Nanobody replacements against a cyanobacterial target

The target was a 4'-phosphopantetheinyl transferase domain-containing protein from Cyanobacteriota.

Target sequence: MDAVWSWWSIPSTQRRVLVAHITQPPTRADQRALSDSLTCRMFADAGQMVTADDIGRTIYGKPQLRNSPLHHSISNTGSLSIGVVGPDPIGIDVEVLDRPLRLASELLKRRMFASAAEATDCLEHWTLIQAWTAKEAVLKAAGLGLGGGLANVTIAPDGAAAWLHGSRYSLYLWTQEGFSVAVAEGIRG

Starting nanobody, numbered sequentially along the chain: QVQLQESGGGLVMTGGSLRLSCAVSGRDADNAITAWFRQAPGKEREFVSGMNWFTGKTYSADSVKDRFTISRDKTKNTVYLQMNSLKPEDTAVYYCAASQLSFVLGLLPSGRLQYWGQGTQVTVSS

A model of the two together, with the target as the first chain:
């Protein structure tokens, strides 16, 4: 009995994300098993039976199913794992909102933003963690993960969209239970 | 479930001051935005002032920005609206609203607010 399962609504939609709360720090093997369980549970909710053997990964580590038209994404932080499924390329990221960050330094800003002007504009509206969460979700939706570079993502002023290399992603950026959460969704290629 | 409770409304003379409170409760009280709206008789509900909970950044409608100030008390999970130099046209029901979604405050449409209080009457007399 290592996880407590729940669903969180994506605000202002009828869509939802699957959440696993864990009472103890996971080993690496536990983390993989939890991610596989998240995948199986959320695909069952979407009407598709999936086993751990059906789950692969891209060269950037993004989870991928061989024989499904559906996309999914998983994120983990501390004692929480979260996942989402959708018909288009999709990414989810979750971060502890009130995490103390040494990385709120100039080094982190330089890695997250293409210019000081972008950083200033973005941080007028979002905390550094919230901006990080949104940009990570977009990179995941693009299938790039950390290799895609956070500075290449621009968050639209209304927080409902983002851009990466000229492509637009729908964005939901919200807070729940002390976490910053983002879901980004592209257009089927 | 998130609940919002306004208080502090009442009758006040033109030129007076009043402070409204919005207490936020519930397990999902981690709201990114808290805002005040108002509705005068026969008018549509309009934005008054809002706050990003985590950055502390605020934004107020032009009609009130020199007179009204929004603030917060994180320990009480409460947002305040200090209203100074009140005018008869400020007479309205004032609503507190909140959202988990993180928006730019100047683009804050009422339709994106998830939670609403019941409202508190403010009446400004001559």

All structures and binding effects here came from computation, not measurement.

1. The first round combined Ala29→Asp/Thr55→Val/Ser102→Val. Ala29 had no stable contact, Thr55 lay against target Trp126 and Thr127, and Ser102 hydrogen-bonded to target Trp126, Gln130 and Leu173. Predicted affinity increased, and this became the parent sequence. Val102 kept the backbone bonds to Trp126 and Leu173 and packed against all three partners, Val55 added target His125, and Asp29 stayed free. Binder Gln114 also reached target Pro11. Nonpolar packing around Trp126 probably helped, though no replacement was isolated.

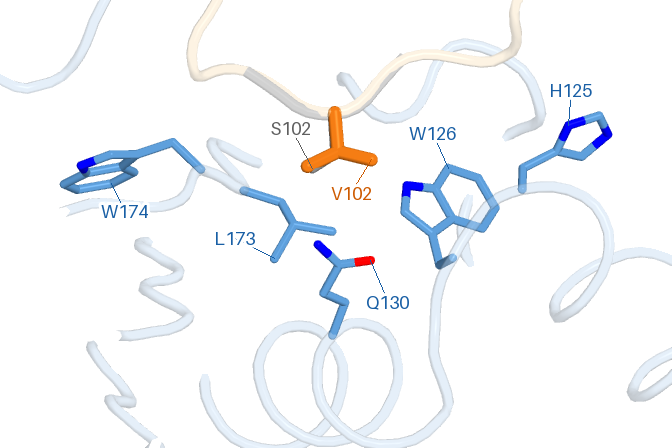
Ser102→Val beside target Trp126, Gln130 and Leu173, with the old side chain gray, the new one orange and target residues blue. In every panel, a dashed line is a polar contact in that particular model; a bond that most other predictions lack is treated as absent in the text.

2. Next came Asn52→Tyr/Val102→Trp/Leu107→Asn. Asn52 bonded to the target's His125 backbone, Val102 sat among target Trp126, Gln130 and Leu173, and Leu107 touched target Pro157. The variant scored far below the parent sequence and had no reliable pose. The two large rings may not have fitted.

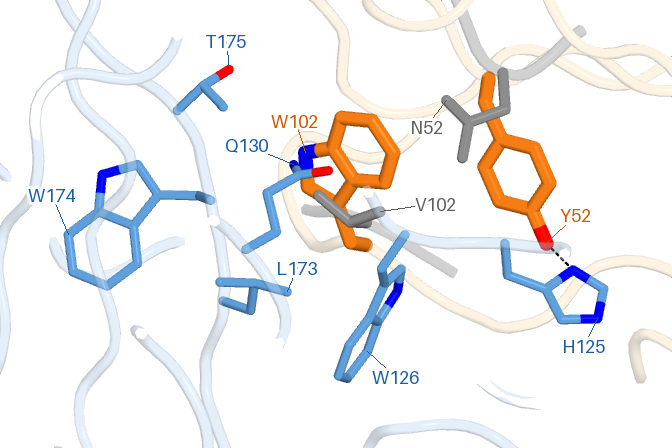
Val102→Trp and Asn52→Tyr near target His125, Trp126 and Leu173.

3. Arg112→Ile changed a CDR3 residue that only grazed target Ser12 and Ala160. The predicted effect was strongly negative. The binder could not be placed with confidence, a loss that arginine's faint contacts did not explain.

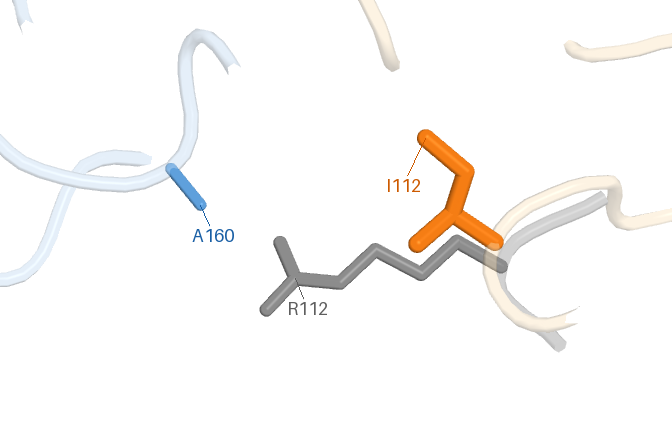
Arg112→Ile, overlaid on the parent's pose, near target Ala160.

4. Phe54→Leu/Val55→Thr altered CDR2, where Phe54 touched target Leu97 and Thr175, and Val55 covered target His125, Trp126 and Thr127. The pair underperformed in silico. Leu54 traded Thr175 for Thr127, and Thr55 kept only Trp126. Thinner packing here probably outweighed new CDR3 contacts with target Asp158.

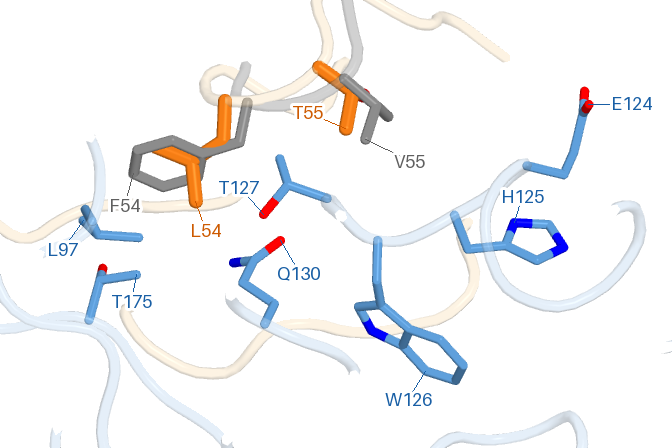
Phe54→Leu/Val55→Thr with target Leu97, Trp126, Thr127 and Thr175.

5. This round tried Arg27→Tyr/Leu107→Pro/Gln114→Leu. Arg27 lacked a lasting partner, while Leu107 and Gln114 rested on target Pro157 and Pro11, respectively. Predicted affinity decreased sharply, and no dependable pose emerged. Proline may have distorted CDR3, but the three effects could not be separated.

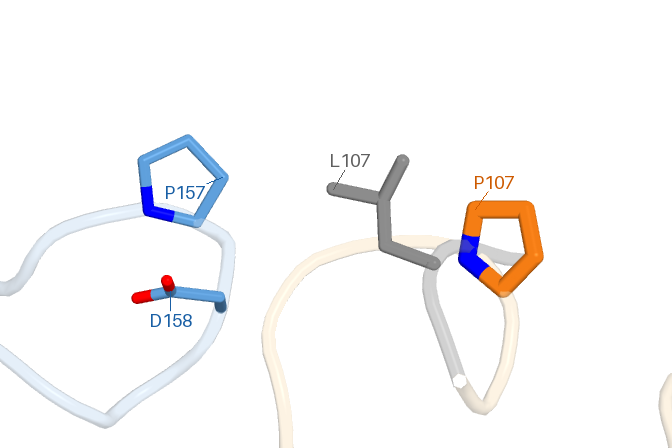
Leu107→Pro, overlaid on the parent's pose, beside target Pro157 and Asp158.

6. Val104→Pro replaced a CDR3 residue lying against target His125, Trp126 and Pro157. It scored above the parent sequence and was carried forward. Pro104 kept the two aromatic partners and exchanged Pro157 for target Asp158. Its ring plausibly stiffened the loop in a suitable shape while preserving nonpolar packing.

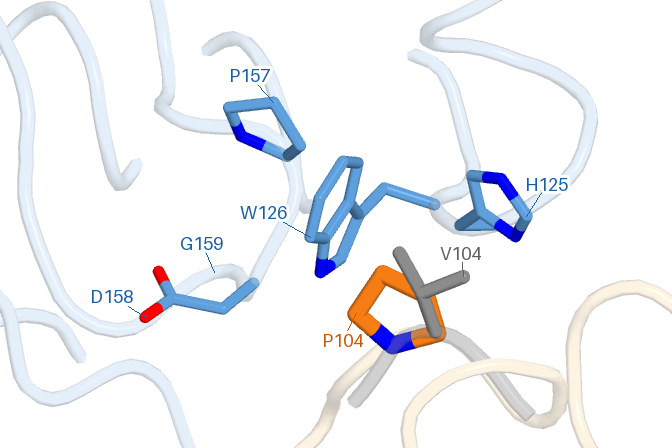
Val104→Pro among target His125, Trp126, Pro157 and Asp158.

7. Asn52→Asp/Phe54→His/Phe103→Trp followed. Asn52 bonded to the target's His125 backbone, Phe54 met target Leu97 and Thr175, and Phe103 brushed target Trp126 and Asp158. The variant underperformed badly in silico. Asp52 lost the bond, His54 kept only Leu97, and Trp103 reached target Ala160, while binder Val102 lost its bond to Trp126. Aspartate lacks asparagine's donor group, which may account for part of the drop.

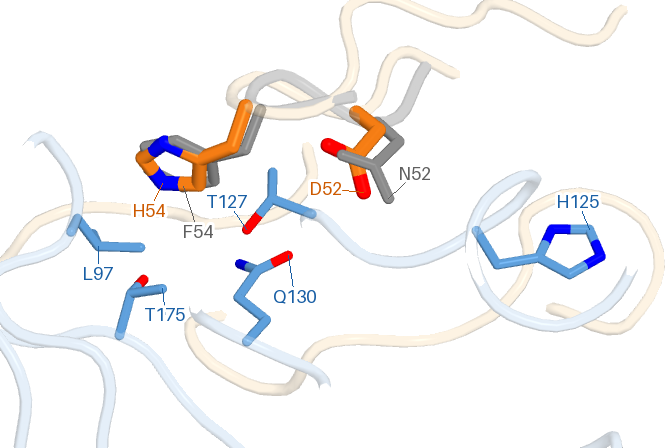
Phe54→His and Asn52→Asp near target Leu97, His125 and Thr175.

8. Val55→His was tested alone, at a position then touching target His125 and Trp126. The predicted effect was negative. His55 lay against target Trp126 and Thr127. CDR1 gained contacts with target Glu177 and Gly178, but binder Asp30 lost its bond to target Thr175. The larger, polar ring seemed to fit less well than compact valine.

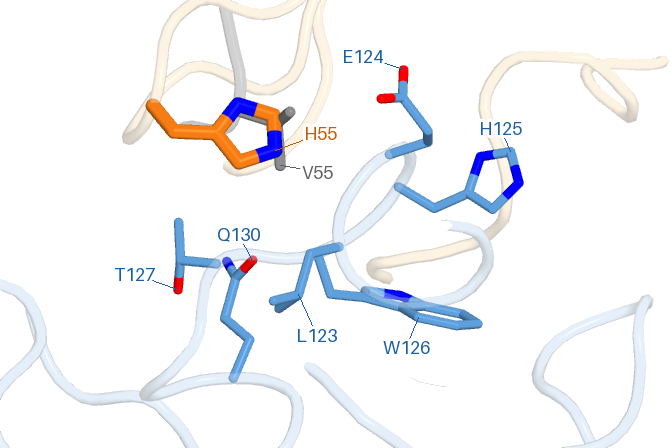
Val55→His beside target His125, Trp126 and Thr127.

9. Asp30→Asn/Leu101→Trp/Pro104→Ser changed three contact points. Asp30 engaged target Thr175, Gln176 and Glu177; Leu101 touched target Pro11 and Tyr172; Pro104 met target His125, Trp126 and Asp158. Predicted affinity decreased greatly. Asn30 kept its contacts, Trp101 added a hydrogen bond to target Ser12, and Ser104 bonded to His125 but left its other partners. Losing proline's packing and rigidity was one possible cause.

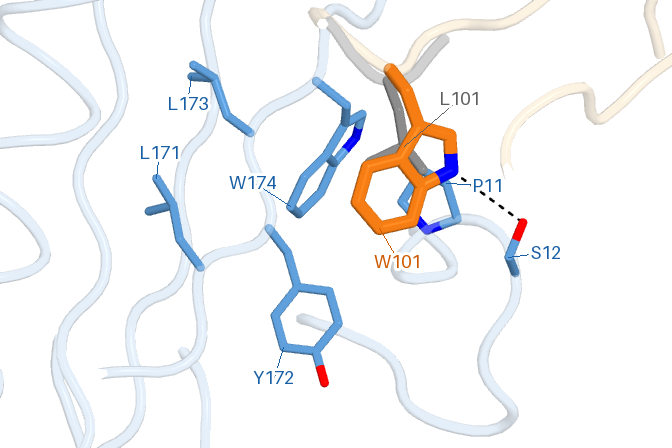
Leu101→Trp near target Pro11, Ser12 and Tyr172.

10. Ala32→Tyr/Lys57→His replaced residues in marginal contact with target Thr175 and Glu124, respectively. The pair scored far below the parent sequence. His57 bonded to the Glu124 backbone, but Tyr32 found no stable partner, and binder Val102 lost contact with target Gln130 and Trp174. Tyrosine's bulk may have disturbed the neighbouring loops.

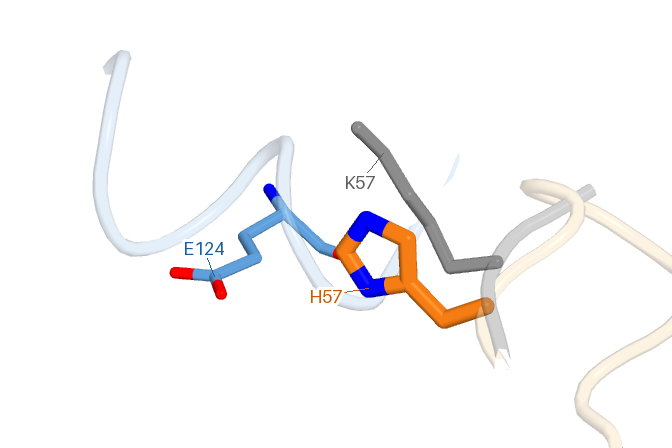
Lys57→His beside target Glu124.

11. Ala32→Val enlarged only the alanine that skimmed target Thr175. The predicted effect was large and negative. Val32 did pack against Thr175, so the contacts offered no explanation. Together with round 10, this suggested that position 32 had room only for a very small side chain.

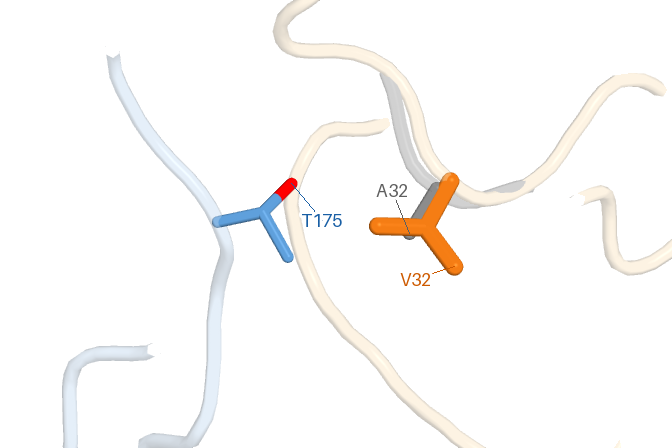
Ala32→Val beside target Thr175.

12. Asp30→Thr/Pro104→Leu came next. Asp30 hydrogen-bonded to target Thr175 and Glu177, and Pro104 rested on target His125, Trp126 and Asp158. In silico, the variant underperformed by a wide margin. Leu104 added target Pro157 and Gly159, but Thr30 scarcely reached Thr175, and binder Gln100 lost its bonds to Thr175 and its packing on target Trp174. Loosening the hold on this target strand probably cost more than leucine gained.

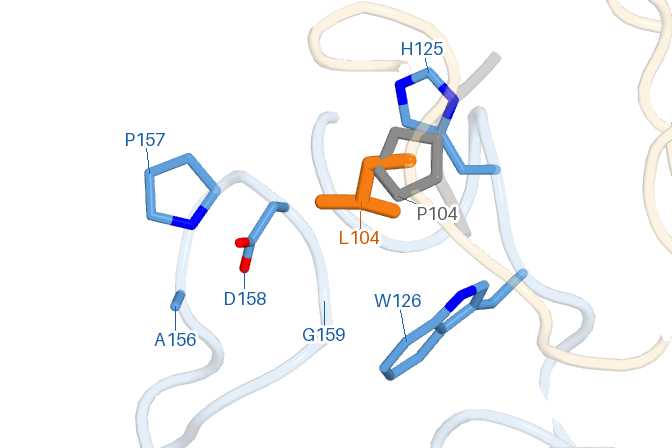
Pro104→Leu among target His125, Trp126, Pro157, Asp158 and Gly159.

13. Leu101→Arg/Leu107→Tyr replaced one leucine on target Pro11 and Tyr172 and another on target Asp158. Predicted affinity was essentially unchanged, and the parent sequence stayed. Arg101 added a bond to the target's Leu171 backbone, Tyr107 added target Pro157, and binder Arg112 formed a salt bridge with Asp158. Binder Val102 lost contact with target Gln130 and Trp174, perhaps cancelling these gains.

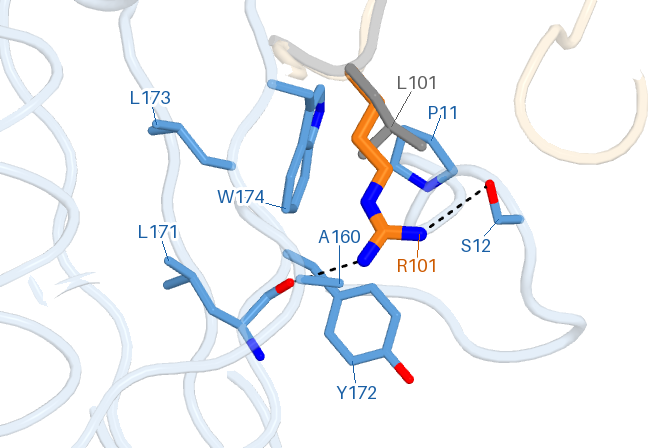
Leu101→Arg near target Pro11, Leu171 and Tyr172.

14. Asp30→Asn/Phe54→Leu changed the aspartate running along target Thr175 to Glu177 and the ring touching target Leu97 and Thr175. The variant scored below the parent sequence. Asn30 preserved its contacts, whereas Leu54 made only glancing ones, and binder Val102 lost packing on target Leu173 and Trp174. As in round 4, leucine may have filled the site poorly, though the lost charge could also have mattered.

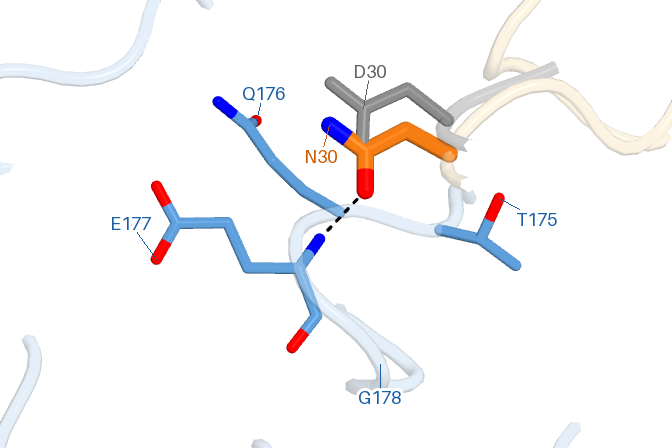
Asp30→Asn alongside target Thr175, Gln176 and Glu177.

15. This round made Asn31→Ser/Leu107→Phe/Gln114→Asn. Asn31 grazed target Thr175, Leu107 touched target Asp158, and Gln114 lay on target Pro11. Predicted affinity decreased. Ser31 remained peripheral, Phe107 added target Pro157, and Asn114 hardly reached Pro11. The shorter amide at 114 may have contributed, but it was not tested alone.

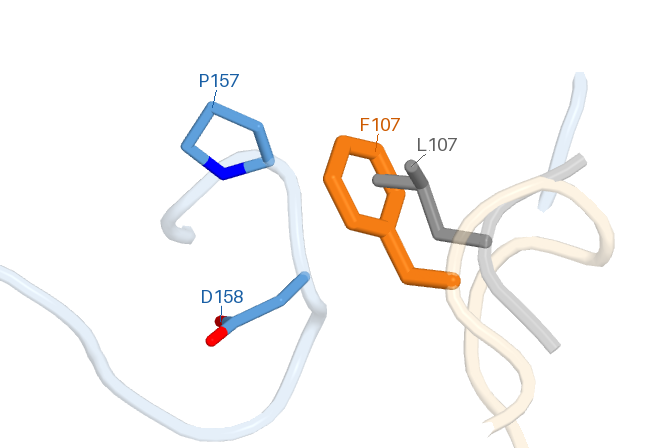
Leu107→Phe beside target Pro157 and Asp158.

16. Asn31→Val/Phe54→Asn replaced a residue brushing target Thr175 and the ring against target Leu97 and Thr175. The pair outperformed the parent sequence in silico and was kept. Val31 still made little contact, while Asn54 packed against and hydrogen-bonded to target Gln130. Binder Arg27 and Asp29 met target Glu177, the arginine through a salt bridge. Pairing amides with Gln130 plausibly supplied a bond that leucine and histidine had not, although Val31 may also have helped by reshaping CDR1.

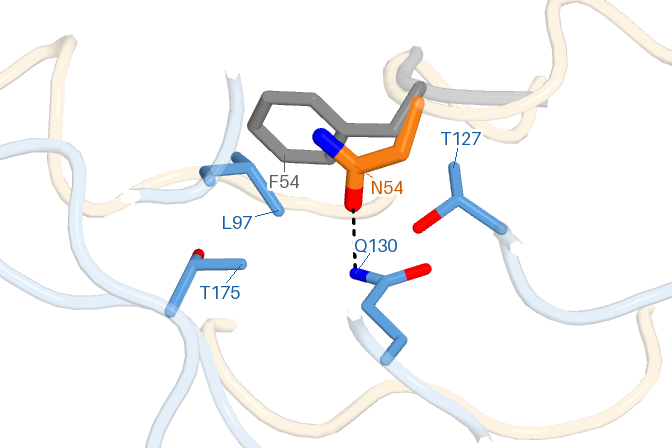
Phe54→Asn among target Leu97, Thr127, Gln130 and Thr175.

The best design came from round 16 and carried Ala29→Asp/Asn31→Val/Phe54→Asn/Thr55→Val/Ser102→Val/Val104→Pro. It scored far above the starting nanobody, with a confidently predicted interface.

Final sequence: QVQLQESGGGLVMTGGSLRLSCAVSGRDDDVAITAWFRQAPGKEREFVSGMNWNVGKTYSADSVKDRFTISRDKTKNTVYLQMNSLKPEDTAVYYCAASQLVFPLGLLPSGRLQYWGQGTQVTVSS

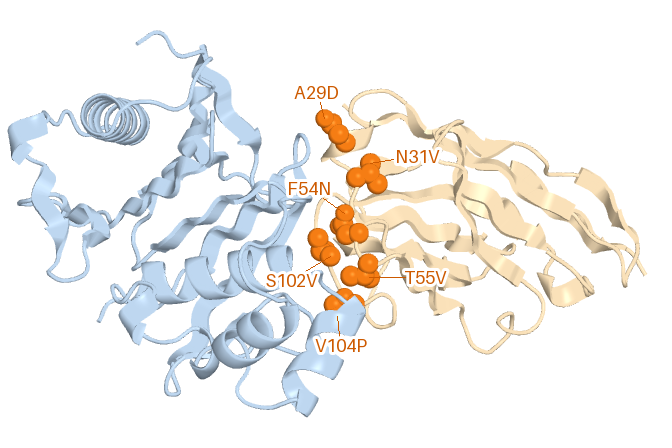
The whole final complex, with the target pale blue, the binder pale orange and side chains that differ from the start as orange spheres.

The predictions favored a binder that hydrogen-bonded along the target's Leu173 to Gly178 stretch, through binder Asp29, Asp30, Gln100 and Val102, largely by way of backbone atoms. Around target His125 and Trp126 they favored compact nonpolar side chains: valine at binder positions 55 and 102, and proline at 104, the only gain traced to a single replacement. Asparagine appeared to suit binder positions 52 and 54, bonding to the target's His125 backbone and Gln130. At the edges, binder Arg27 paired with target Glu177, and the leucines at 101 and 107 covered target Pro11 and Asp158, with arginine and tyrosine tolerated there as a pair.

The predictions disfavored enlarging binder Ala32, putting histidine at 55 and exchanging Arg112 for isoleucine. On the weaker evidence of combined replacements, they also argued against changing Asp30 or Asn52, and against leucine at 54, tryptophan at 102 or proline at 107. Larger side chains often added contacts without raising predicted affinity, so the favored course was to keep the central packing compact and the strand hydrogen bonds intact.